# Nanobody variants against glycine cleavage system H protein

Target, the glycine cleavage system H protein from Planctomycetota: MDPAQLRYAPTHEWVDIQGDTATVGISRFAVDQLTDLLTIELPSVGTHVVAGKSFGEVESVKSVNDVYAPISGEVVAVNEPLAANVQLLSEDPYAKGWLVKIKVADPAEADKLLDYAAYEKKIAEDEH

Starting nanobody: EVQLVESGGGVVQPGGSLRLSCAASGSLSRFHFVYWYRQAAGIERELIATIDNGGITNYVDSVKGRFTISRDNSENTMYLQMNSLRAEDTGLYYCAARYPVSEGGTRYWGQGTLVTVSS

A model of the two together, with the target as the first chain:
């Protein structure tokens, strides 16, 4: 996916909305803050997630980081191969590194997400 | 509340093997991930191995090919088989387990078992 066409949460999750389905991942910036990724936990198909609430976790050798839902809805697909190939997240975060697909409960929540320009400005201001 | 208790640590020569065990006081099958961490003196604790409830394993590069994590849900026990041990493998080894994030993501820790690799 083209990063310039995505919407972003301030917590570095990206979302691509096609119809009533949102595909979710984490940005290259978020991946670059992590070193030596070892695990990812994702919810099961059928799980209800709430925008701004943690729905998953990534763990590296040194740190544990929550993954926050950028939009509310029901998980309808999970990238199951990612658990055995966690490096796909660091190699290709905008395509092969997708996490879940969500059937969107409230389309208006997408209006609260950052576009690419706003997200790029946010991460430039978060210099550490 | 679940308690995790490690055993099997000890002193071993370089090139030797040890098998660590971690017994859970409750049902191990409730945990999506189980883990082994190690902490050498003066260093932050590091995740070295994990296995999920489907049997998918991940290892840090420094132990890959030498260490094997496993779980036996019928015995409520997880294991770390450590082969070809090196001096740098010396440290405290902790088991841990975590509920799924959907259930609050509670993480439980063992007390640690000491592994010393010396000639």
């Amino acid at each position: 996916m083209d990063p310039a066409q995505l919407r972003y949460a301030p917590t570095h999750e990206w979302v691509d909305i096609q119809g009533d389905t949102a595909t979710v991942g984490i940005s290259r910036f978020a991946v670059d803050q992590l070193t030596d990724l070892l695990t990812i936990e994702l919810p099961s198909v059928g799980t209800h997630v709430v925008a701004g609430k943690s729905f998953g976790e990534v763990e590296s050798v040194k740190s544990v980081n929550d993954v926050y839902a950028p939009i509310s809805g029901e998980v309808v697909a999970v990238n199951e191969p990612l658990a055995a190939n966690v490096q796909l997240l660091s190699e290709d975060p905008y395509a092969k590194g997708w996490l879940v697909k969500i059937k969107v409960a409230d389309p208006a929540e997408a209006d609260k997400l950052l576009d690419y320009a706003a997200y790029e400005k946010k991460i430039a201001e978060d210099e550490h | 509340e679940v308690q995790l208790v490690e055993s099997g640590g000890g002193v071993v020569q370089p090139g030797g093997s040890l098998r660590l065990s971690c017994a859970a006081s409750g049902s191990l099958s409730r945990f999506h991930f189980v883990y082994w961490y190690r902490q050498a003196a003066g260093i932050e604790r590091e995740l070295i191995a994990t296995i999920d409830n489907g049997g998918i394993t991940n290892y840090v590069d420094s132990v890959k090919g030498r260490f094997t994590i496993s779980r036996d849900n019928s015995e409520n026990t997880m294991y770390l088989q450590m082969n070809s041990l090196r001096a740098e493998d010396t440290g405290l080894y902790y088991c841990a387990a975590r509920y799924p994030v959907s259930e609050g993501g509670t993480r439980y820790w063992g007390q640690g078992t000491l592994v010393t690799v010396s000639s």

The site lies mostly on target strands, where Glu41, Glu57 and Glu59 form an acidic patch beside Leu38 and Thr39. The binder's CDR3 loop faces these glutamates, CDR1 lies over target Thr39 to Glu41, and CDR2 reaches a helix carrying target Ala83 and Ala84. Binder framework residues Glu46, Leu47 and Val60 surround Val61 in a target loop.

All structures and outcomes are computed rather than measured, with each effect taken from a comparison of modelled interfaces. Each variant is made from and compared with the working design, the best sequence so far. Substitutions are always in the binder, and numbering is sequential along each chain.

## The acidic patch and its neighbors

R98Y replaces CDR3 Arg98, which forms salt bridges with target Glu41 and Glu57. Predicted affinity falls sharply. No reliable binding pose emerges, plausibly because a bulky, neutral ring cannot supply the charge these carboxylates favor.

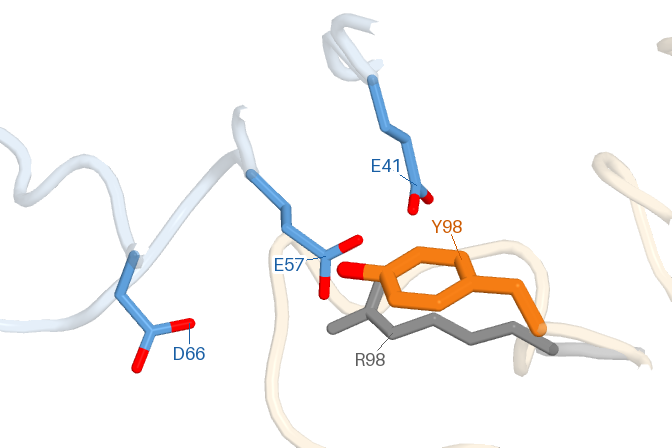
R98Y overlaid on the earlier pose near target Glu41, Glu57 and Asp66, with the old side chain gray, the new one orange and target residues blue. Throughout, dashed lines are the polar contacts of just the one model drawn; the text goes by what most predictions agree on, which may be fewer bonds.

T50H and I56W together alter CDR2, where Thr50 rests against target Thr39 and Ile56 against target Ala83 and Ala84. The pair is predicted to be strongly deleterious. The binder can no longer be placed with confidence. Larger rings may crowd the interface, though neither substitution is tested alone.

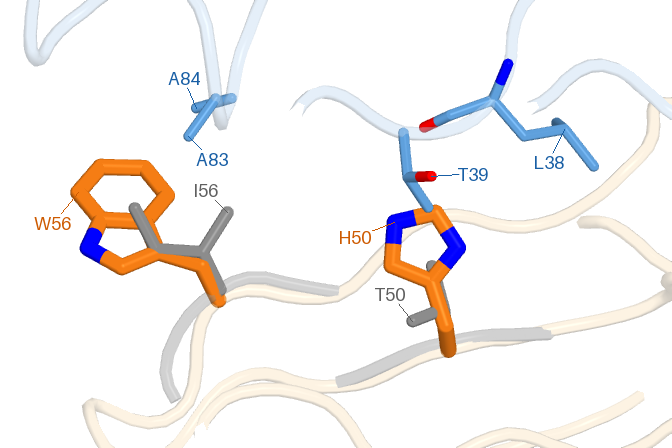
T50H and I56W overlaid on the earlier pose, with target Leu38, Thr39, Ala83 and Ala84.

CDR3 Arg107 pairs with target Glu57 and Glu59, and R107Y exchanges it for tyrosine. This is predicted to destabilize the complex greatly. The pose becomes uncertain, and the loss of charge pairing is the likely cause.

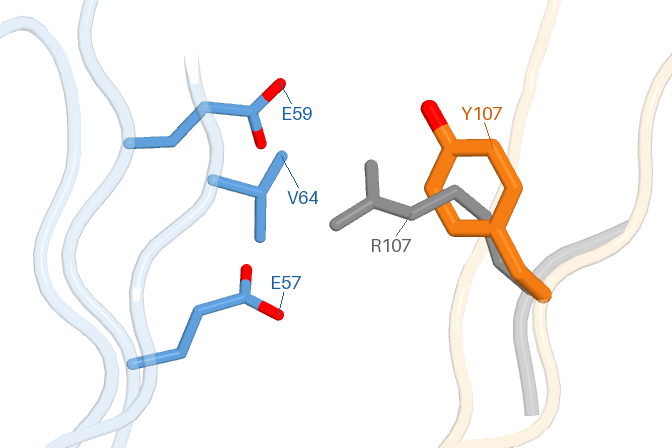
R107Y overlaid on the earlier pose, with target Glu57, Glu59 and Val64.

The next variant combines F33K with I56W. CDR1 Phe33 lies against target Thr39 and Ile40, while binder Ile56 covers the helix alanines. Predicted affinity decreases steeply. There is no dependable pose to inspect, and the cost could come from losing the phenyl ring, adding the tryptophan, or both.

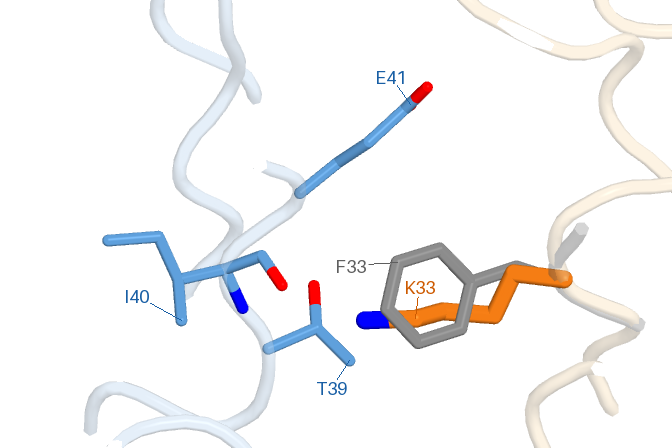
F33K overlaid on the earlier pose, with target Thr39, Ile40 and Glu41.

R98K puts lysine in place of the arginine that bridges target Glu41 and Glu57. Predicted affinity rises sharply. Lys98 keeps the salt bridge to Glu41 and lies against Glu57. No added contact explains the gain, but a compact charged tip may fit here better than arginine's broad guanidinium group. R98K enters the working design.

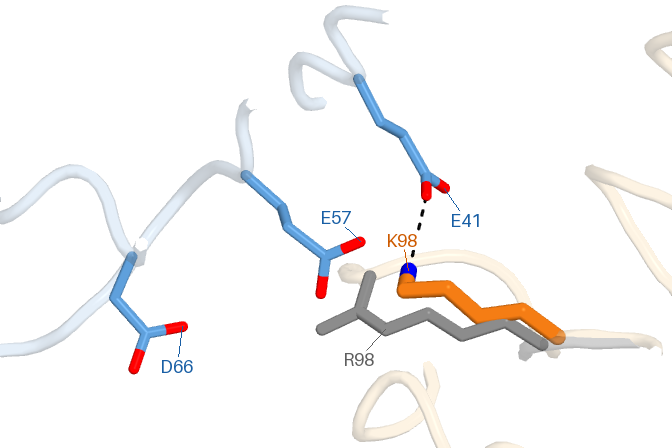
R98K with target Glu41, Glu57 and Asp66.

## Around target Leu38, Thr39 and Glu41

F33V shortens CDR1 Phe33, which now contacts target Thr39 and Glu41. The substitution is predicted to be strongly deleterious. Val33 makes no persistent contact with the target, suggesting that a hydrophobic side chain here also needs enough reach.

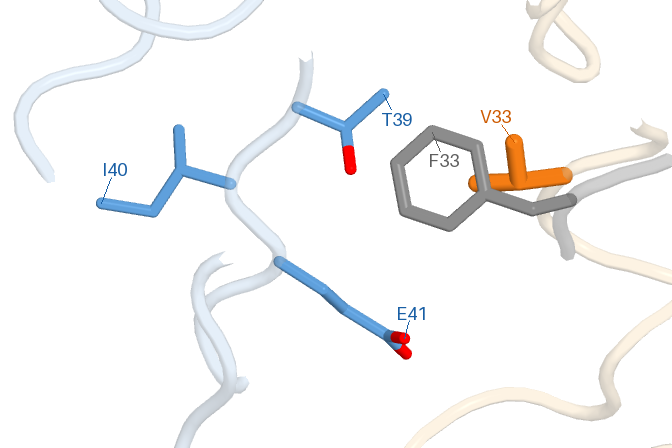
F33V with target Thr39, Ile40 and Glu41.

Y99N changes CDR3 Tyr99, which only grazes target Glu41. Predicted affinity falls by a large margin. Asn99 is similarly peripheral, and binder Lys98 even gains a salt bridge to target Glu57, so the contacts do not explain the result. The tyrosine may support the shape of CDR3.

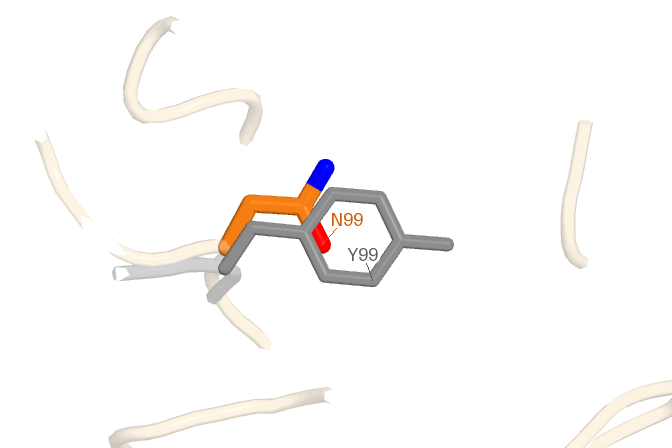
Y99N, with no target residue close enough to be drawn.

N58Y and P100N come as a pair. CDR2 Asn58 sits against target Leu38 and hydrogen-bonds to its backbone, while CDR3 Pro100 just brushes target Glu41. Together they are predicted to destabilize the complex severely. No clear binding mode remains. A disrupted hydrogen bond or a loop loosened by the loss of proline could each contribute.

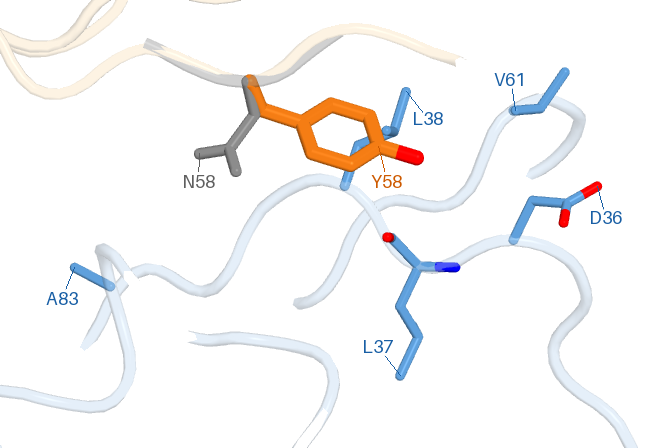
N58Y overlaid on the earlier pose, with target Asp36, Leu37, Leu38, Val61 and Ala83.

H32N and F33R change neighbors in CDR1: His32 leans on target Glu41, and Phe33 on target Thr39 and Glu41. Predicted affinity decreases. Asn32 hydrogen-bonds to Glu41, Arg33 keeps only the Thr39 contact, and binder Val101 loses its contact with target Gly56. The new hydrogen bond apparently does not make up for the reduced packing.

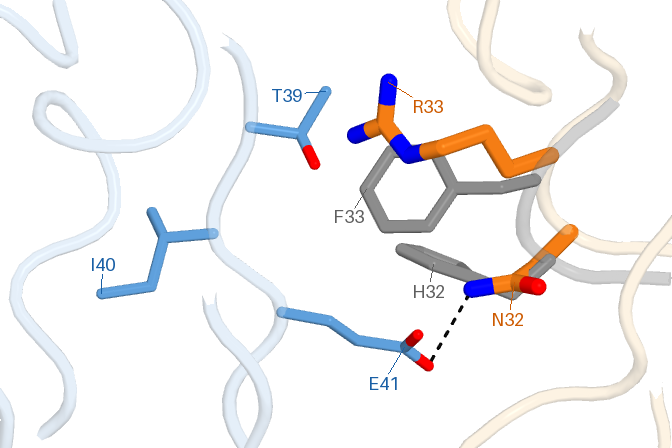
H32N and F33R with target Thr39, Ile40 and Glu41.

F33R is next combined with K98R, replacing the ring over target Thr39 and Glu41 along with the lysine paired to Glu41. The variant is predicted to be highly deleterious. Its placement on the target is unresolved. The result fits the earlier preference for Lys98 and suggests that extra positive charge is not enough by itself, even at an acidic site.

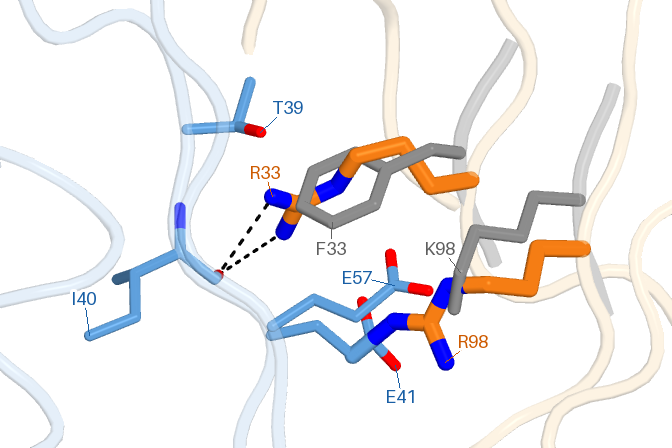
F33R and K98R with target Thr39, Ile40, Glu41 and Glu57.

Y59G removes the side chain of CDR2 Tyr59, which has only marginal contact with target Leu38. Predicted affinity falls. The contacts are essentially unchanged and offer no explanation, although glycine may loosen the backbone next to binder Asn58.

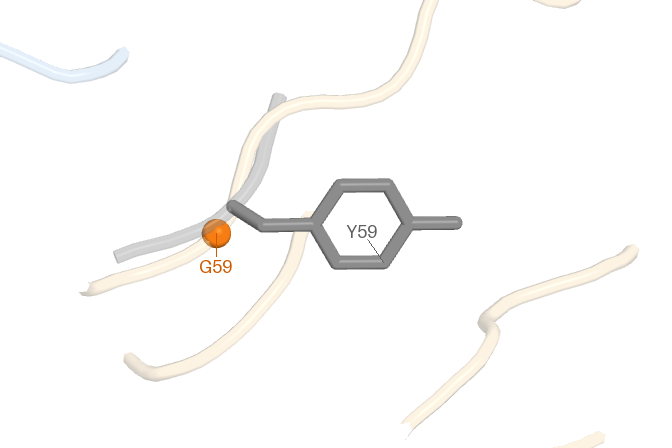
Y59G, with no target residue near enough to be shown.

## The strand glutamates and the helix

Y35K replaces CDR1 Tyr35, which scarcely reaches target Glu57 and Glu59. The substitution is predicted to be beneficial. Lys35 forms a salt bridge with Glu59, so the gain probably comes from placing a flexible, positive side chain within reach of that carboxylate. Y35K joins R98K in the working design.

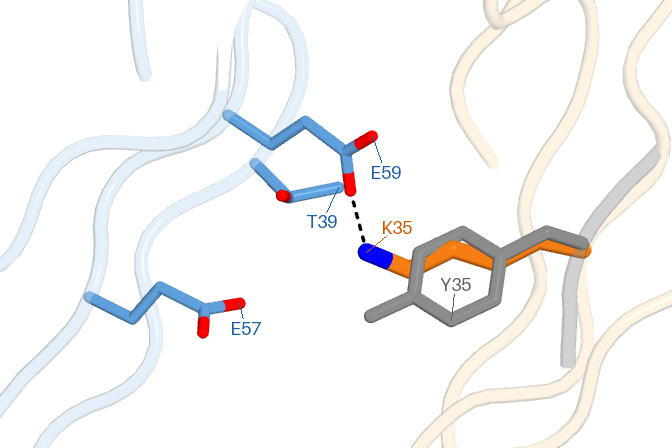
Y35K with target Thr39, Glu57 and Glu59.

F33T puts a small polar residue where Phe33 covers target Thr39 and Glu41. Predicted affinity decreases. Thr33 only skims Glu41, and binder Tyr37 loses its packing against target Glu59, although binder Lys35 gains a salt bridge to target Glu57. Like valine, threonine seems too short to stand in for the ring.

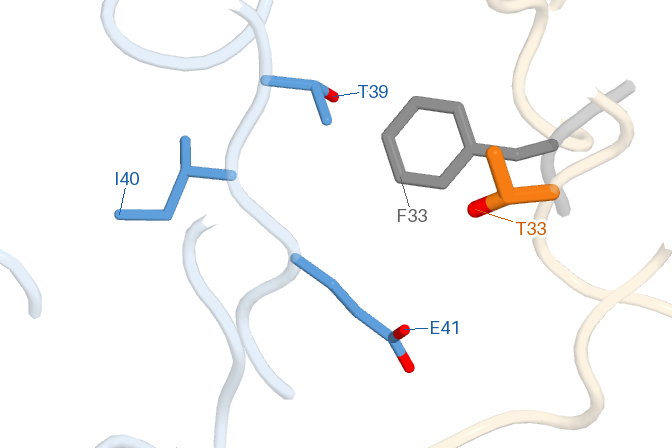
F33T with target Thr39, Ile40 and Glu41.

Another variant pairs H32N with G54K. CDR1 His32 rests on target Glu41, while CDR2 Gly54 has no lasting contact with the target. The combination is predicted to stabilize the complex. Asn32 hydrogen-bonds to Glu41, and Lys54 forms a salt bridge with Glu80 on the target helix. Either contact could account for the gain, since neither substitution is tested alone. Both are carried forward.

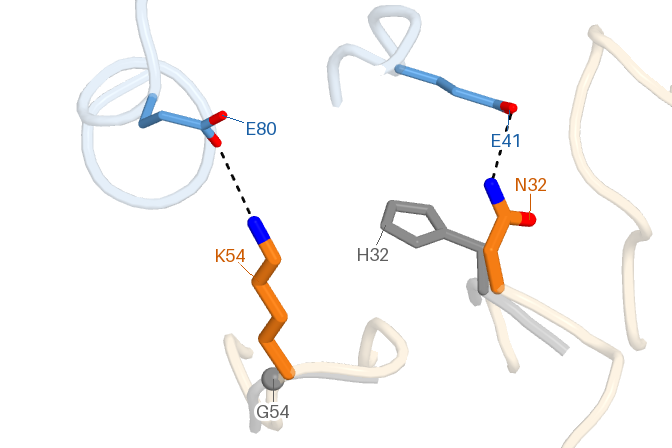
H32N and G54K with target Glu41 and Glu80.

K35Y with Y99L restores tyrosine where Lys35 pairs with target Glu59, and puts leucine where Tyr99 lightly touches target Glu41. Predicted affinity falls. Tyr35 makes only glancing contact with target Glu57 and Glu59, Leu99 has no consistent partner, and binder Tyr37 no longer packs against Glu59. The lost salt bridge probably matters, and removing Tyr99 may add to the cost.

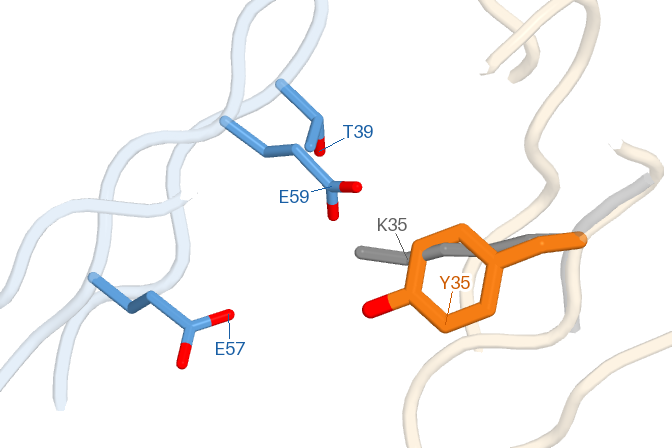
K35Y with target Thr39, Glu57 and Glu59.

## The whole interface

The best design carries H32N, Y35K, G54K and R98K. Its predicted affinity is far higher than that of the start, and its interface is modelled with confidence.

Final nanobody: EVQLVESGGGVVQPGGSLRLSCAASGSLSRFNFVKWYRQAAGIERELIATIDNKGITNYVDSVKGRFTISRDNSENTMYLQMNSLRAEDTGLYYCAAKYPVSEGGTRYWGQGTLVTVSS

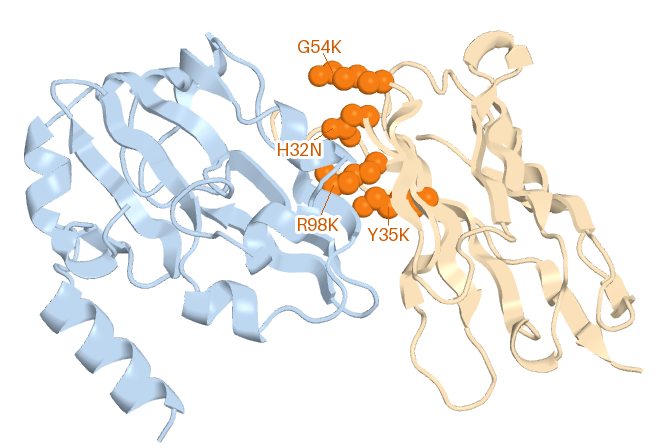
The final complex, with the target pale blue, the binder pale orange and side chains that differ from the start as orange spheres.

The predictions favor a binder that meets the target's glutamates with well-placed positive charges. In the final model, binder Lys98 pairs with target Glu41 and Glu57, Arg107 with Glu57 and Glu59, and Lys35 with Glu59. Shape appears to matter too, since lysine is strongly preferred to arginine at position 98. A lysine at 54 facing target Glu80 and a hydrogen-bonding asparagine at 32 are favored as a pair.

Beside these charges, the predictions favor phenylalanine at binder position 33, over target Thr39 and Glu41. They also favor keeping the modest side chains of binder Thr50, Ile56 and Asn58, though the evidence against larger rings there comes only from paired substitutions. Binder Tyr37, Leu47 and Val101 hydrogen-bond to target Glu59, Val61 and Glu41, respectively, but their alternatives are untested.

The substitutions predicted to be worth avoiding include tyrosine at binder position 98 or 107 and short side chains at 33, where every variant with a positive charge also fares worse. Binder Tyr59 and Tyr99 are best retained as well: they hardly meet the target, yet the replacements tried lower predicted affinity.